The target was a CarD-like/TRCF RNAP-interacting domain-containing protein from a Bacilli bacterium.

Target sequence: MFQVDDIIVYETFGVSRICEIIEKEGKLYYVIKPLNRKITVRTPVGNSKVVMRRIMTEREARHLISSLAEIEPLWVEDNKKRTQIYYEILRRGNCFDICRIIKALKSKNAERLRQKRNIPISDKNLLDRAERLLLEEISCVLKMTMEEVREHFAKYLLKH

Starting minibinder: MERFKDGSVVFEYEDSDGSYVYAQIERKDNEITLRYFDPKTGDDFIITITVEEDAEDDDLEELYEEAAFMLELLISSIRRR

All structures and outcomes described here were computational predictions, not measurements.

The first trial, Asp43→His + Asp54→Arg in the binder, ranked about level with the starting design. Asp43 had rested against target Lys49, and loop residue Asp54 had formed a salt bridge with target Lys38. Neither replacement found a steady partner, suggesting that those contacts were dispensable. The starting design was retained.

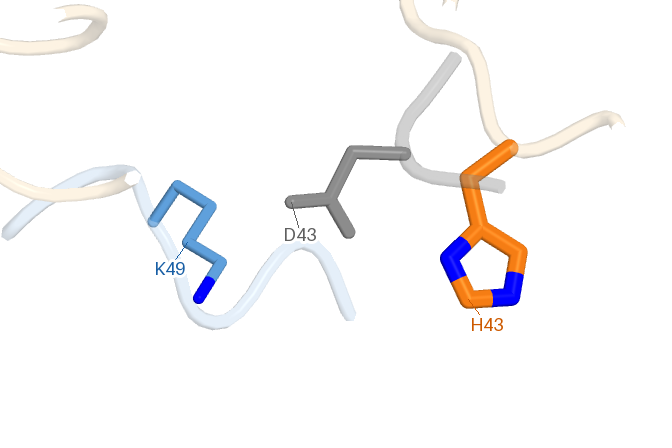
Asp43→His near target Lys49, with the old side chain gray, the new one orange and the target residue blue. Here and below, any dashes link polar atoms that lie close in one sampled model; only those that persist from model to model count as bonds in the text.

Ile47→Thr + Glu52→Asp + Phe69→His was predicted to be tolerated but was not kept. On the binder's fourth strand, Thr47 still lay against target Thr43 and added hydrogen bonds to it and target Asn47. Asp52 preserved the backbone bond to target Lys38, and His69 stayed against target Tyr87, so all three positions kept their partners.

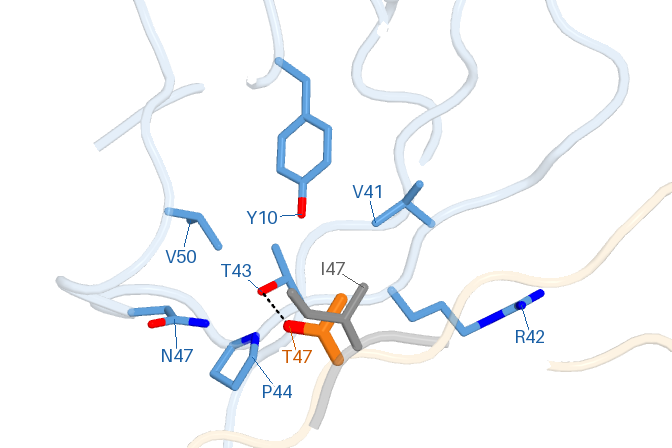
Ile47→Thr beside target Thr43 and Asn47.

With Phe45→Lys + Ile47→Leu + Ser77→Asn, the design ranked far lower. The strand's Phe45 had nestled against target Pro44, Asn47, Lys49 and Val50, whereas Lys45 and Leu47 only grazed the target. Losing nonpolar packing probably outweighed the new hydrogen bond from Asn77 to target Glu88.

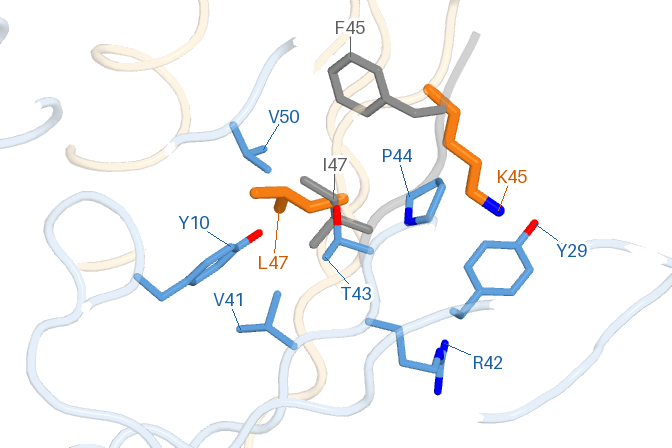
Ile47→Leu + Phe45→Lys near target Tyr29, Thr43, Pro44 and Val50.

Tyr36→Arg + Met70→Val + Arg80→Asn left the ranking essentially unchanged and was set aside. In the binder's helix, the shorter Val70 held on to target Phe13 but no longer reached target Glu11. Arg36 put a positive charge near target Lys49, with no evident net cost.

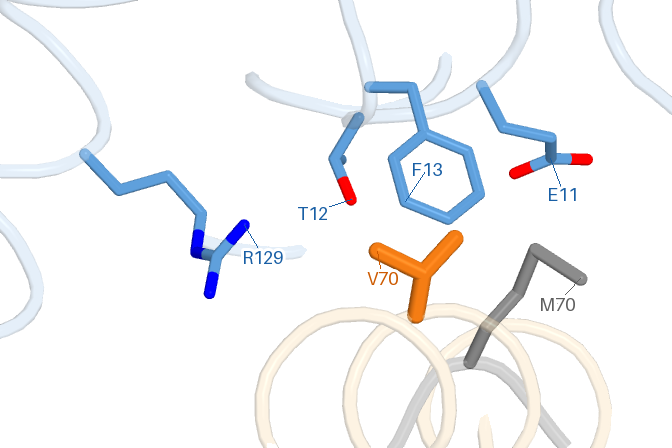
Met70→Val beside target Glu11, Thr12 and Phe13.

Glu52→Asp + Glu61→Arg ranked higher and became the best design so far. The shorter loop residue Asp52 kept its backbone bond to target Lys38 and added a salt bridge to Lys33, a hydrogen bond to Thr40 and contact with Ile39, all on the target. Binder position 61 had no steady contact before or after. The contacts pointed toward Asp52, but it was never tested alone and had brought no gain in the second trial's combination.

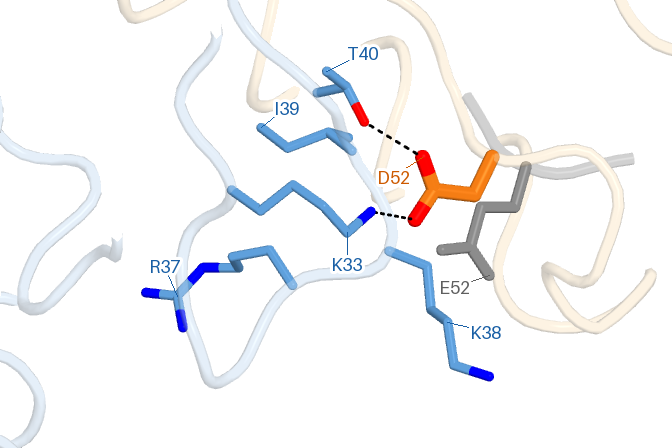
Glu52→Asp among target Lys33, Lys38, Ile39 and Thr40.

On that background, Ala55→Met + Ser77→Asn was predicted to be neutral and was not adopted. Ala55 had touched target Lys38, while Ser77 had hydrogen-bonded to target Glu88 and leaned on target Arg91. Both larger replacements made only glancing contact, perhaps offset by new packing elsewhere against target Lys49.

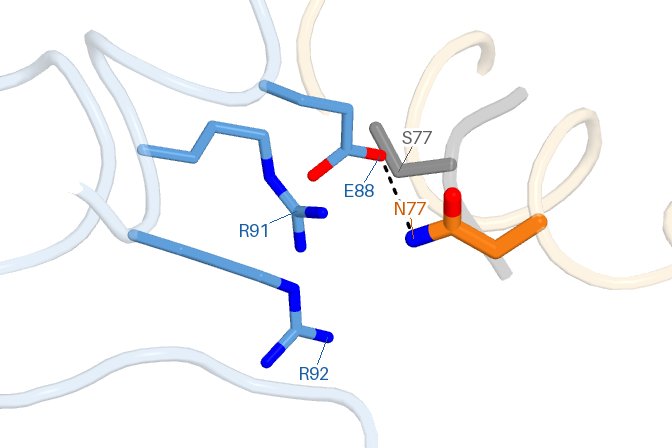
Ser77→Asn near target Glu88, Arg91 and Arg92.

Ile47→Trp + Ala67→Val ranked about the same and was dropped. The large indole reached beyond target Thr43 to target Asn47, Lys49 and Val50, while Val67 had no steady partner. The binder's Asp43 lost a salt bridge to target Lys49, so the added bulk seemed merely to trade contacts.

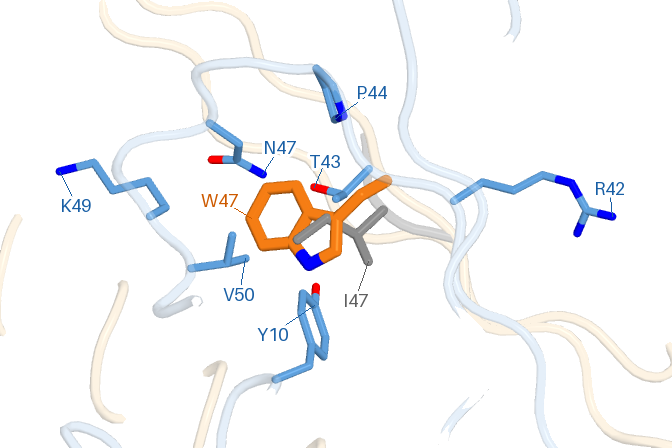
Ile47→Trp beside target Thr43, Asn47, Lys49 and Val50.

Ala55→Met + Asp59→Glu + Ala67→Gln was predicted to be tolerated, without displacing the best design so far. Met55 stayed against target Lys38, which Glu59 just brushed, and Gln67 settled onto target Phe13. Any benefit may have been cancelled as binder Asp52 lost its links to target Lys33, Ile39 and Thr40.

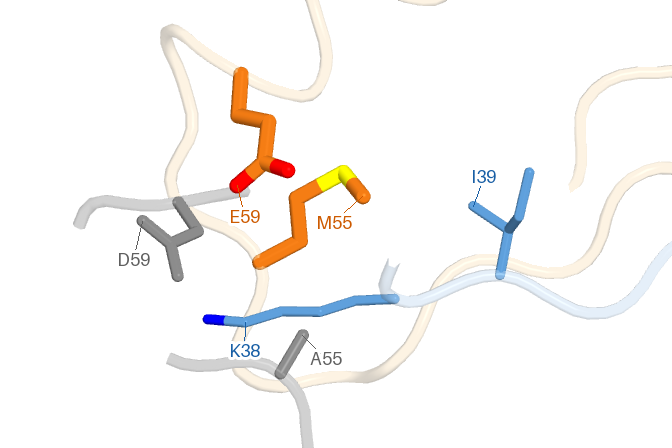
Ala55→Met + Asp59→Glu near target Lys38 and Ile39.

Ile47→Val + Ala55→Met + Met70→Asp was predicted to be advantageous, and all three mutations were carried forward. Met70 had lain against target Glu11 and Phe13. Asp70 kept the Phe13 contact, hydrogen-bonded to target Thr12 and formed salt bridges with target Arg37 and Arg129, a setting well suited to a carboxylate. The binder shifted, with Val47 leaving target Thr43 for the nonpolar target residues Phe13, Ile39 and Val41, and Met55 only skimming target Lys38. Both charge pairing and repacking may have contributed.

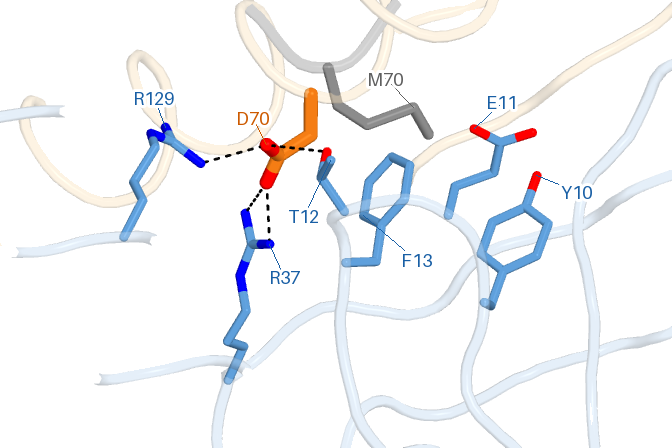
Met70→Asp among target Thr12, Phe13, Arg37 and Arg129.

Against this new best design so far, Leu74→Met + Arg81→Ile ranked far lower. Met74 gave up leucine's contact with target Glu11, and the uncharged Ile81 could not keep the terminal salt bridge to target Glu88. The binder moved, and its Ile46 lost a backbone bond to target Arg42. Removing a positive charge near target Arg91 and Arg92 apparently did not compensate.

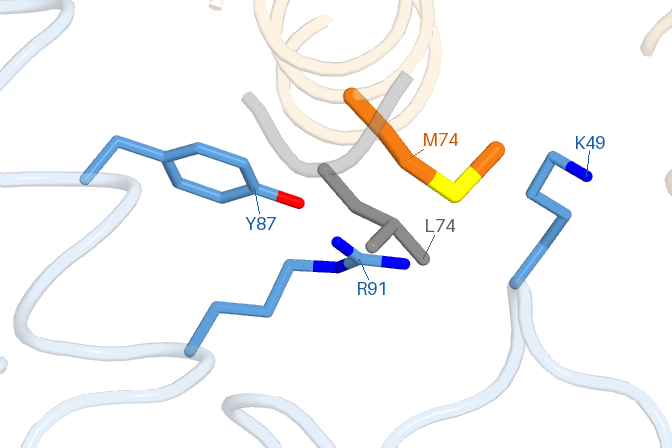
Leu74→Met near target Lys49, Tyr87 and Arg91, with the old binder laid onto the new pose.

Asp59→Glu + Glu62→Asp + Leu74→Phe was predicted to be damaging. Glu59 gained a salt bridge to target Lys38, position 62 remained without a partner, and Phe74 exchanged target Glu11 for target Lys49, Tyr87 and Arg91. The accompanying shift cost the binder's strand its contacts with target Tyr29 and Val50, possibly outweighing the local gains.

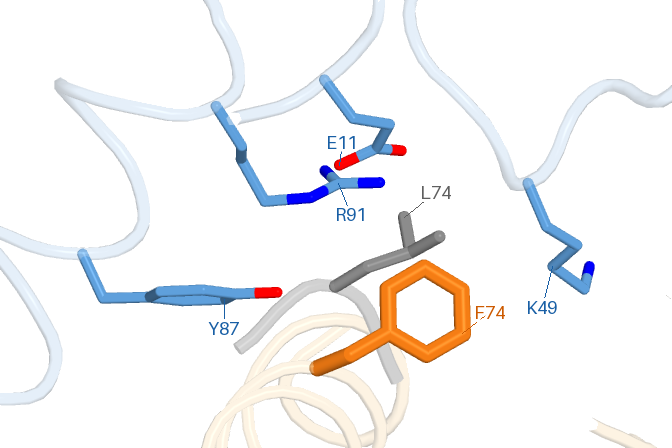
Leu74→Phe near target Glu11, Lys49, Tyr87 and Arg91, with the old binder laid onto the new pose.

The trial of Glu2→Pro + Phe69→His ranked lower. Phe69 had touched both Tyr87 and Arg129 of the target, while the smaller, more polar histidine kept only Tyr87. Histidine had been tolerated in the earlier pose, so either this arrangement was more demanding or Pro2, which had no steady target contact, acted indirectly.

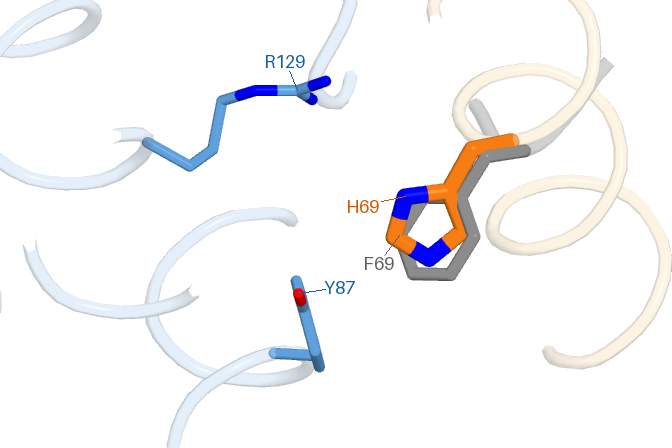
Phe69→His beside target Tyr87 and Arg129.

Asp43→Asn + Asp44→Glu + Phe69→Met made no appreciable difference to the ranking and was not retained. Asn43 traded a hydrogen bond with target Asn47 for contact with target Pro44, and the longer Glu44 formed salt bridges to target Lys24 and Arg42. Met69, like histidine, kept only target Tyr87. Its nonpolar character may have suited the site better, or the new bridges may have masked a loss.

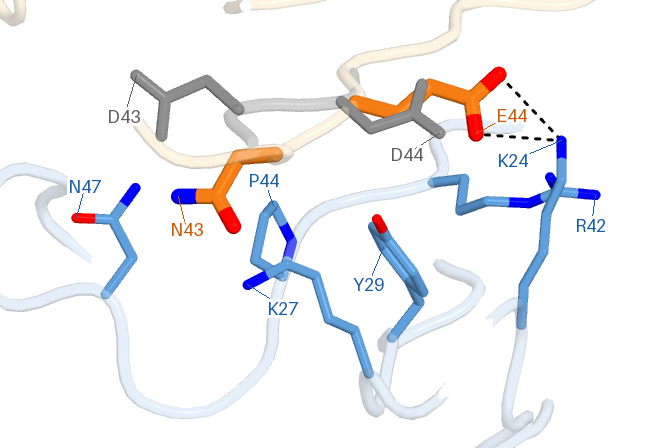
Asp44→Glu + Asp43→Asn near target Lys24, Arg42, Pro44 and Asn47.

Asp29→Gly + Glu65→Lys was predicted to be severely damaging. Neither position had a steady target contact before or after, so their own contacts offered no explanation. The binder nevertheless moved, breaking the backbone bond between its Ile46 and target Arg42.

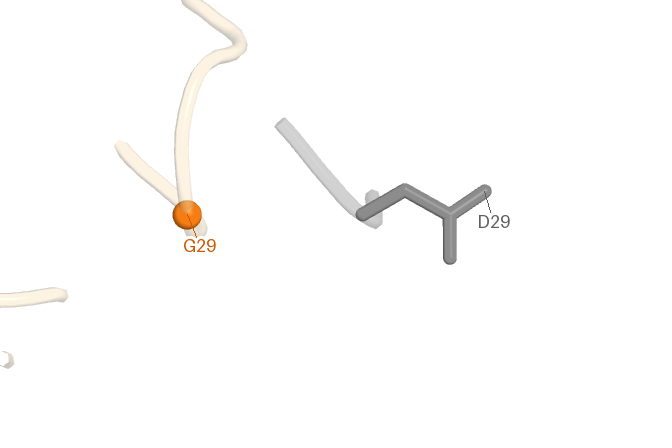
Asp29→Gly, with the old binder laid onto the new pose and no target residue close enough to draw.

Arg27→Tyr + Phe69→Tyr ranked lower. Position 27 had no steady partner in either form, while Tyr69 lost the packing against target Tyr87 and only brushed target Thr83 and Arg129 as the pose changed. The added hydroxyl may have fitted poorly where the plain ring had sat.

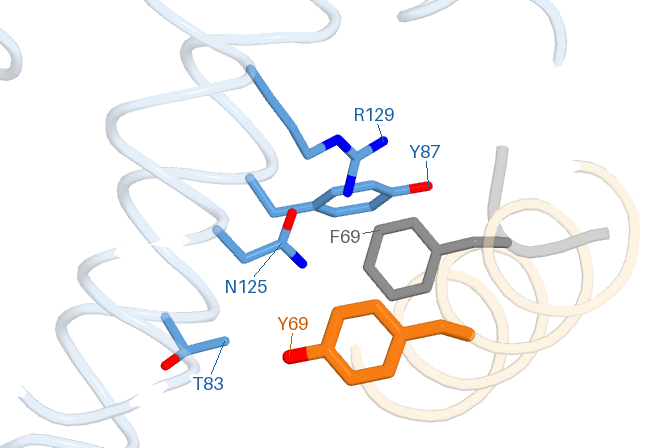
Phe69→Tyr near target Thr83, Tyr87 and Arg129.

For Phe45→Leu + Glu72→Tyr + Ser77→Asn, the predicted damage was large. Leu45 failed to reproduce the ring's packing against target Pro44 and Val50. Tyr72 found no partner, and Asn77 added a hydrogen bond to target Arg91. Losing Phe45 seemed the likeliest cause, as in the third trial, since the Asn77 common to both had been tolerated elsewhere.

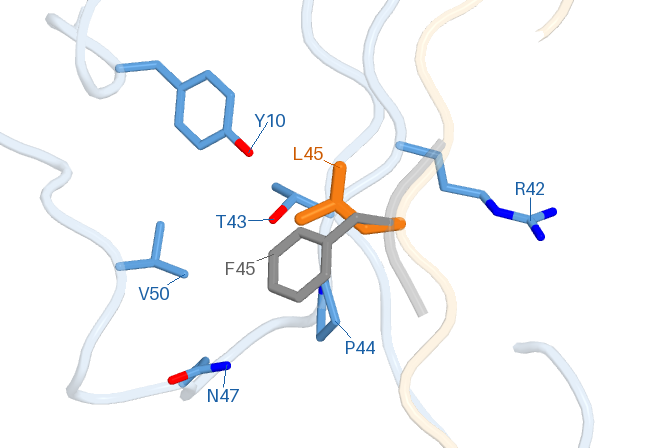
Phe45→Leu near target Tyr10, Thr43, Pro44 and Val50.

Ile46→Ser + Glu66→Gly ranked far below the best design so far. Ser46 lost both the packing and the backbone bond with target Arg42, Gly66 lost a salt bridge to target Arg132, and the binder shifted. Serine favors strands less than isoleucine does, and glycine tends to loosen helices, so either mutation could also have unsettled the fold.

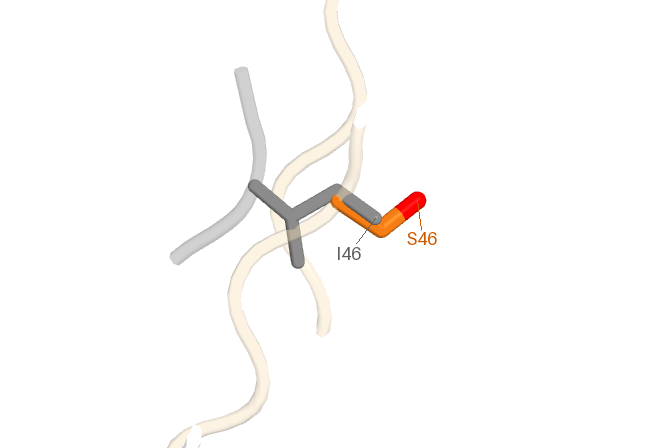
Ile46→Ser, with the old binder laid onto the new pose and no target residue near enough to show.

The best design overall came from the ninth trial, ranked higher than the start and carried Ile47→Val + Glu52→Asp + Ala55→Met + Glu61→Arg + Met70→Asp.

Final sequence: MERFKDGSVVFEYEDSDGSYVYAQIERKDNEITLRYFDPKTGDDFIVTITVDEDMEDDDLRELYEEAAFDLELLISSIRRR

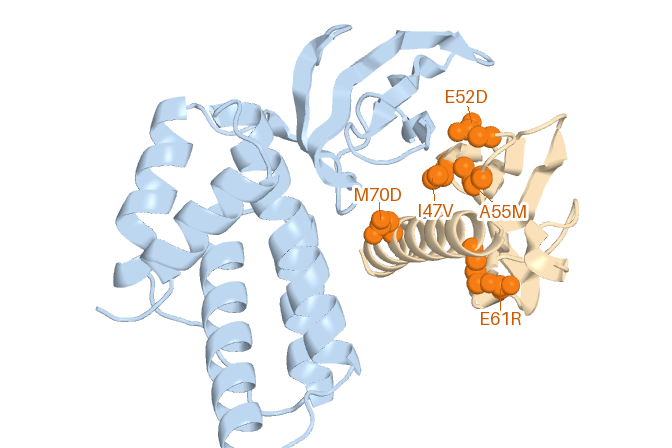
The final complex, with the target pale blue, the binder pale orange and the mutated side chains as orange spheres.

Overall, the predictions favored a binder that paired a strand with the target's backbone at Thr40 and Arg42 and supported it with nonpolar side chains: aromatic Phe45 against target Pro44 and Val50, Ile46 against target Arg42, and compact Val47 against target Phe13, Ile39 and Val41. In the helix, they favored phenylalanine or possibly methionine at 69 against target Tyr87, and leucine at 74. Charges were best matched by binder Asp70 facing target Arg37 and Arg129, Asp52 facing target Lys38, Glu66 facing target Arg132, and the terminal arginines facing target Glu88.

The predictions disfavored combinations that replaced binder Phe45 or, in the final pose, put histidine or tyrosine at 69, changed Leu74, or trimmed Ile46 and Glu66. Extra contacts alone did not ensure a higher rank, and because every trial combined mutations, each single-position preference remained an inference.